Designing a helical minibinder against the ribosomal silencing factor RsfS

The site on RsfS, from a Chloroflexota bacterium, posed a problem of mixed chemistry. Aromatic and aliphatic side chains, spread over strands, helices and a loop, lay among acidic ones, so a partner had to cover nonpolar surface while accommodating the neighbouring carboxylates. All structures and binding outcomes described here were computed, and none was measured experimentally.

The target sequence was: MERPRRVKSPRKLPRKAEPQGILDFAHLAIDAVESKKGSAIVLLDVRNLSMFTDYFLICSGESERQIKAIAGGVQEALDTGGLRRLGHEGSAESGWVLLDYGDLMVHIFAPEQRDYYDLEELWKEAPRVVTIQ

The starting binder, 78 residues long, was: NEEDKEKMHEYMRKFFKLLKEVKIAAQEGDKEKFEEKVEEFDELFDEFKEDFPGDEPPGVAWIKNKPERIVYEFKASQ

In the starting model, the binder's first helix ran from target Y116, Y117 and D118, past L122 and W123, to M51 and F52. Its third helix covered target E89, G90, W96, L98, D100 and M105. Each candidate was made by changing the best design so far and was compared with it.

The first candidate, F16M/I24Q/P58H, was a large predicted loss for binding. Binder F16 had rested against target F52 and W123, I24 had grazed M51, and P58 had covered E89, G90 and W96. No reliable pose emerged after the changes, and the loss could not be assigned to any one of them.

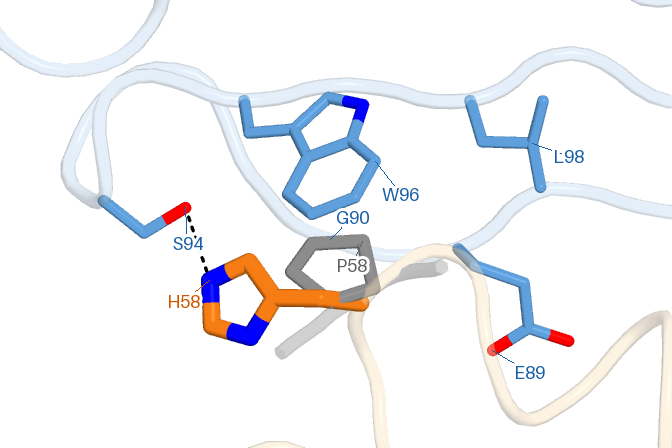
P58H near target E89, G90, W96 and L98, with the old side chain gray, the new one orange and target residues blue. These views use one predicted model apiece and draw its polar contacts as dashes; the text counts only contacts that most of the models share.

For K20F/P58D/G59R, the predicted binding outlook was strongly negative. The binder adopted another pose, in which F20 lay on target E89, G90 and W96, far from its former partner M51. Binder D58 had no stable contact, while R59 met target W123 and hydrogen-bonded to the L49 backbone. These new contacts evidently did not compensate for the original arrangement.

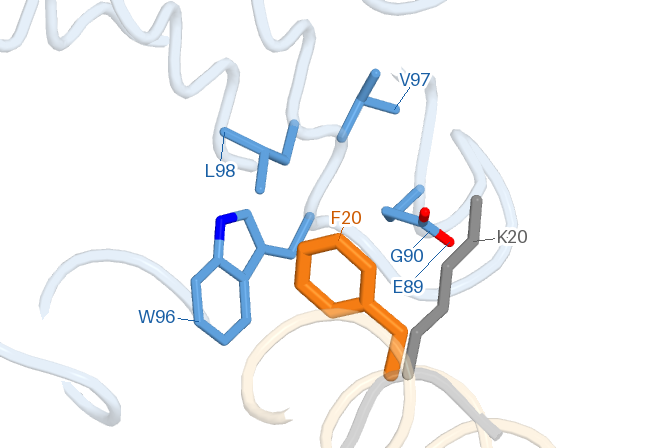
K20F, with the old binder laid onto the new pose, near target E89, G90, W96 and L98.

Carrying K20R, the binder was impaired in predicted binding. The arginine kept the lysine's contact with target M51 and added a hydrogen bond to the L49 backbone, but binder F16 lost touch with target F52. An exposed hydrogen bond may have been a poor exchange for aromatic contact.

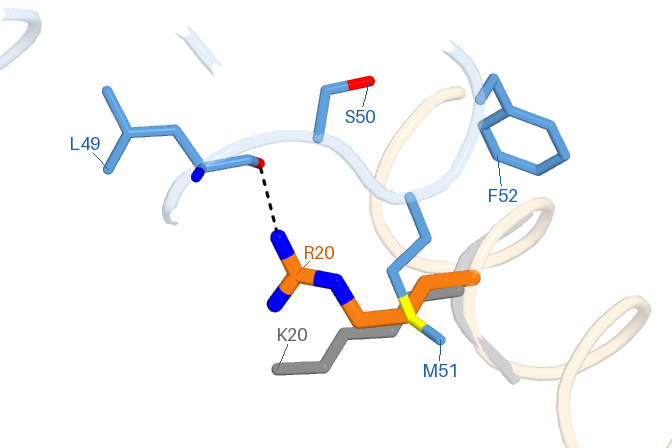
K20R beside target L49, S50, M51 and F52.

With F16Q, computed binding went down. The glutamine still reached target W123 but not F52, and binder M8 parted from target Y117. Although binder N65 gained a hydrogen bond to target E89, the amide appeared to cover this aromatic pocket less well in this background.

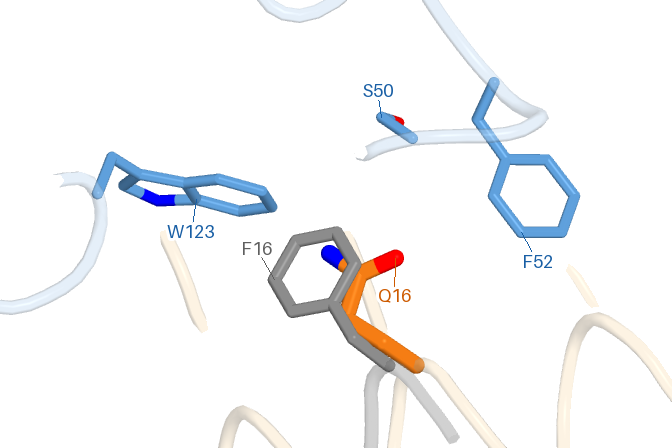
F16Q near target S50, F52 and W123.

M12L was a predicted loss for binding. Both side chains touched target L122; elsewhere, binder P57 gained contact with target W96, and H9 stopped resting against D118. Branched leucine may have shifted the helix, but the contacts offered no clear explanation.

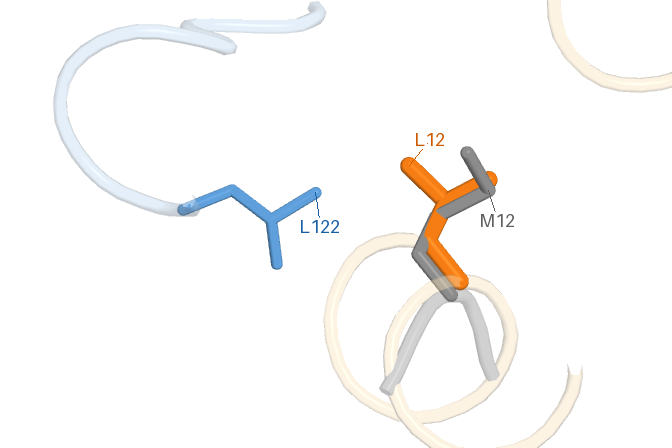
M12L beside target L122.

The computed outlook for P58E was strongly negative. Binder P58 had sat on target E89, G90 and W96, and with glutamate there the complex could not be placed reliably. Proline suits the start of a helix and offers a compact nonpolar ring, whereas glutamate would bring negative charge toward target E89. Losing that ring was plausibly also a problem for the histidine and aspartate variants.

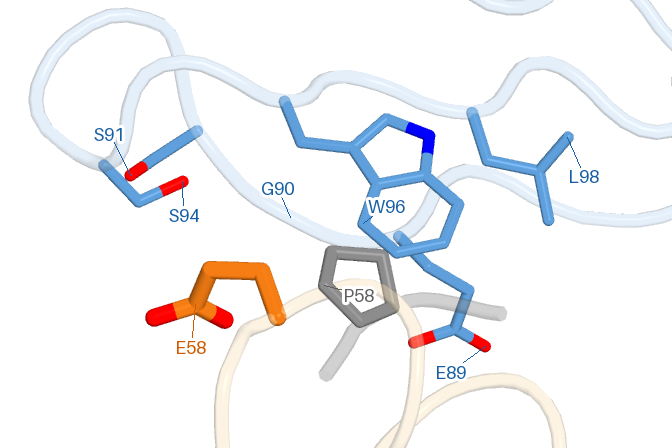
P58E near target E89, G90, W96 and L98.

With F15L, the binder was expected to bind less well. Neither residue held a stable contact with the target. Binder P57 gained target W96 and W62 gained F52, while A61 lost E89, suggesting an indirect effect through the binder's own packing. The starting design therefore remained the best so far.

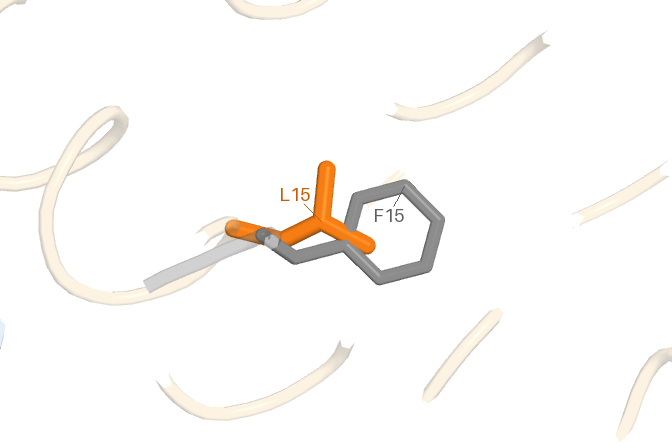
F15L, with no target residue close enough to be drawn.

K66Q raised predicted binding and was carried forward. The lysine had only brushed target D100, and the glutamine made no lasting contact. However, binder W62 now reached target F52, and N65 hydrogen-bonded to E89. The benefit may have come from a better seating of the third helix, although each contact had also appeared in a poorer candidate.

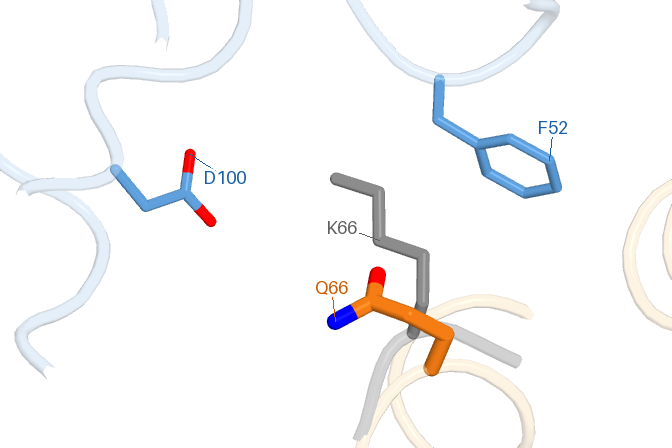
K66Q near target F52 and D100.

G29N/G59L/N65K was a predicted gain for binding and became the best design so far. Where binder G59 had scarcely reached target W96 and L98, leucine lay against both and against W123. Binder K65 replaced a hydrogen bond to target E89 with a salt bridge, while position 29 stayed off the interface. Filling a nonpolar gap and pairing a carboxylate were both plausible contributions, but neither was tested alone.

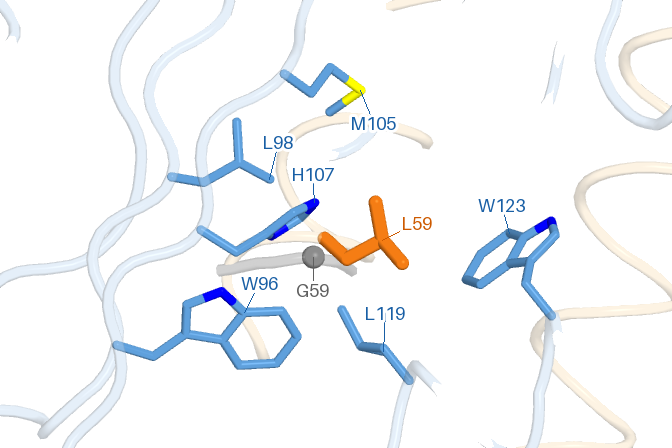
G59L near target W96, L98 and W123.

For N1D/D4G/I24M/Q27M, the predicted outlook was neutral, and the changes were not kept. Binder G4 largely gave up the aspartate's contact with target Y116, and M24 lay against M51 as isoleucine had. Positions 1 and 27 remained marginal to target Y116 and M51, respectively. These edges of the interface seemed tolerant.

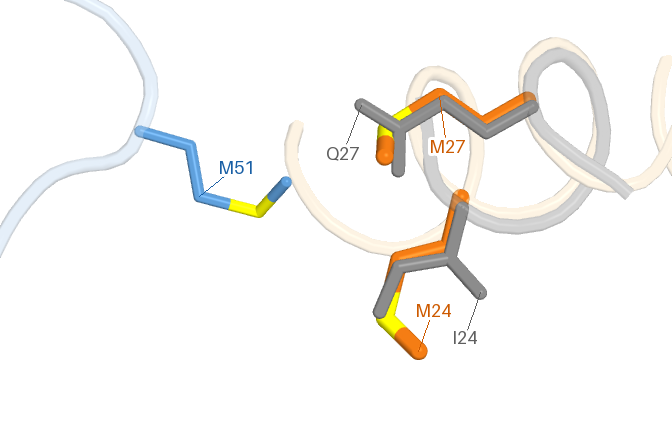
I24M and Q27M beside target M51.

Carrying K5N/F16D/L19A, the binder was severely impaired in modelled binding. Binder N5 traded the salt bridge with target D118 for hydrogen bonds to the Y116 and Y117 backbone. Binder D16 met target F52 instead of W123, and A19 still touched F52, but K23 lost F52 and I24 lost M51. The missing ion pair, the carboxylate beside an aromatic ring and the reduced nonpolar bulk could each have contributed.

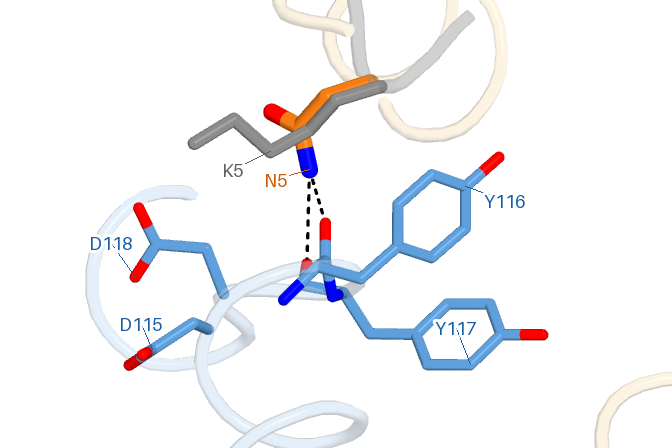
K5N near target Y116, Y117 and D118.

F16Q, tried in this newer background, left predicted binding flat and was not retained. The glutamine left target W123, lay against S50 and F52, and hydrogen-bonded to S50 and the L49 backbone. Binder K23 lost target F52, and I24 lost M51. Phenylalanine may have mattered less than before because it no longer contacted F52, and binder L59 had come to share W123.

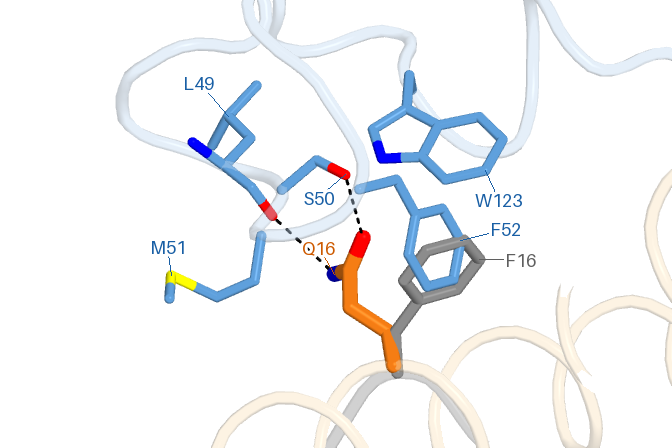
F16Q near target L49, S50, F52 and W123.

M12L/K20E/A61K/P67L was a computed gain for binding and was carried forward. Binder L12 stayed on target L122, E20 touched F52 as well as M51, and K61 lay against E89 as alanine had. Binder P58 gained target L98, while K23 lost its hydrogen bond to the M51 backbone and R69 its salt bridge with D100. Position 67 made no stable contact, though removing a proline may have steadied the third helix. No single change could be credited, particularly as M12L alone had earlier been unfavorable.

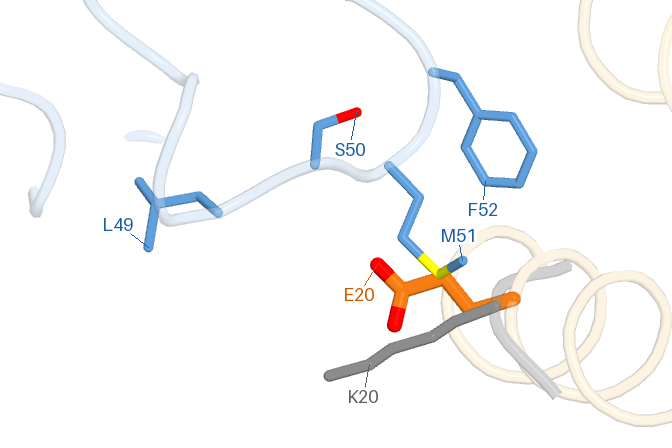
K20E beside target M51 and F52.

The predicted outlook for the reversion E20K was neutral, so glutamate stayed. Lysine kept target M51 but not F52. Neither that extra contact nor the sign of the charge seemed important, making K20E an unlikely source of the preceding gain.

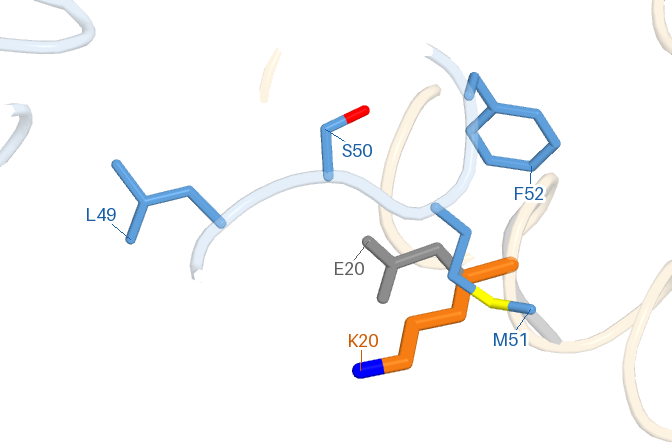
E20K beside target M51 and F52.

Carrying L19M, the binder was essentially unchanged in predicted binding, and leucine was retained. Either side chain rested on target F52, although with methionine binder P58 lost target L98. The ring apparently accepted either medium-sized nonpolar partner.

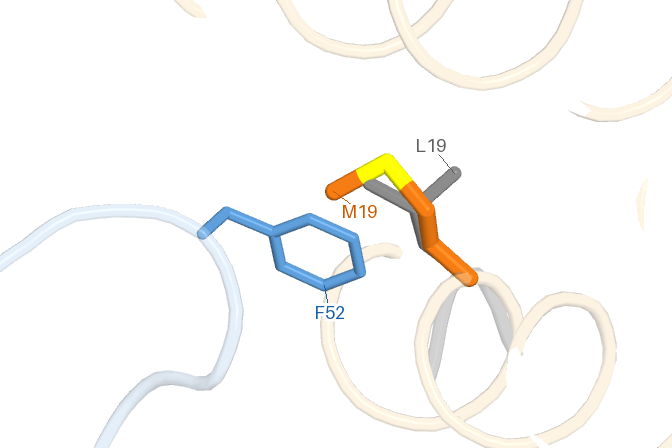
L19M beside target F52.

With N1S/E20I/K23N/L59H, computed binding fell sharply. The pose changed: binder I20 moved from target M51 and F52 to E89 and W96, N23 from the same pair to a hydrogen bond with Y117, and H59 from W96 and L98 to F52 and W123. Binder S1 lost a faint contact with target Y116. As in the earlier rearrangement, a hydrophobic residue at 20 accompanied a polar one at 59, a pairing that may have favored a competing orientation.

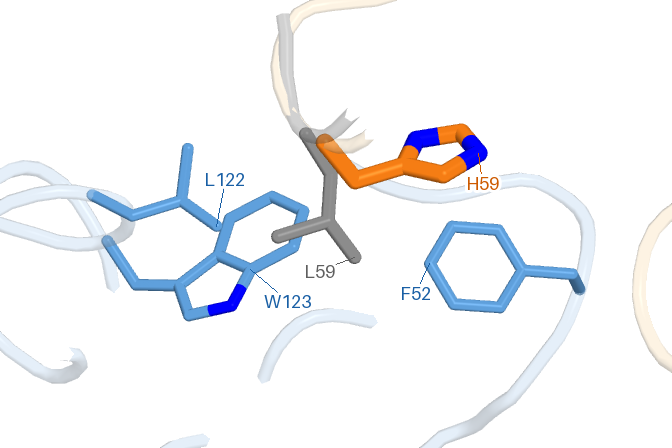
L59H, with the old binder laid onto the new pose, near target F52, L122 and W123.

The best design overall combined K66Q, G29N/G59L/N65K and M12L/K20E/A61K/P67L. It was predicted to bind far better than the starting design, with a confidently modelled interface.

Its sequence was: NEEDKEKMHEYLRKFFKLLEEVKIAAQENDKEKFEEKVEEFDELFDEFKEDFPGDEPPLVKWIKKQLERIVYEFKASQ

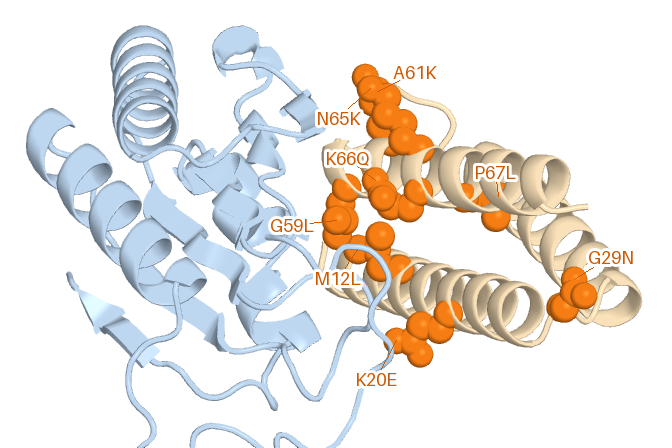
The final complex, with the target pale blue, the binder pale orange and side chains that differ from the start as orange spheres.

The predictions favored a nonpolar centre flanked by complementary charges. On the third helix, binder P58, L59 and W62 covered the target surface around W96 and L98, with W62 also reaching F52 and M105 and hydrogen-bonding to D100. On the first, nonpolar side chains at 8, 12, 16 and 19 met target Y117, L122, W123 and F52, respectively, while H9 hydrogen-bonded to the Y117 and D118 backbone. Lysines at binder positions 5 and 65 paired with target D118 and E89, and position 20 accepted lysine or glutamate beside M51.

The predictions argued most clearly against replacing binder P58, especially with an acid. They also disfavored arginine at 20 and leucine at 15 in the starting background and, on evidence from combined changes only, aspartate at 16 or a hydrophobic residue at 20 alongside a polar one at 59. Preferences at 12 and 16 appeared to depend on the surrounding sequence, and an added hydrogen bond did not by itself ensure better predicted binding.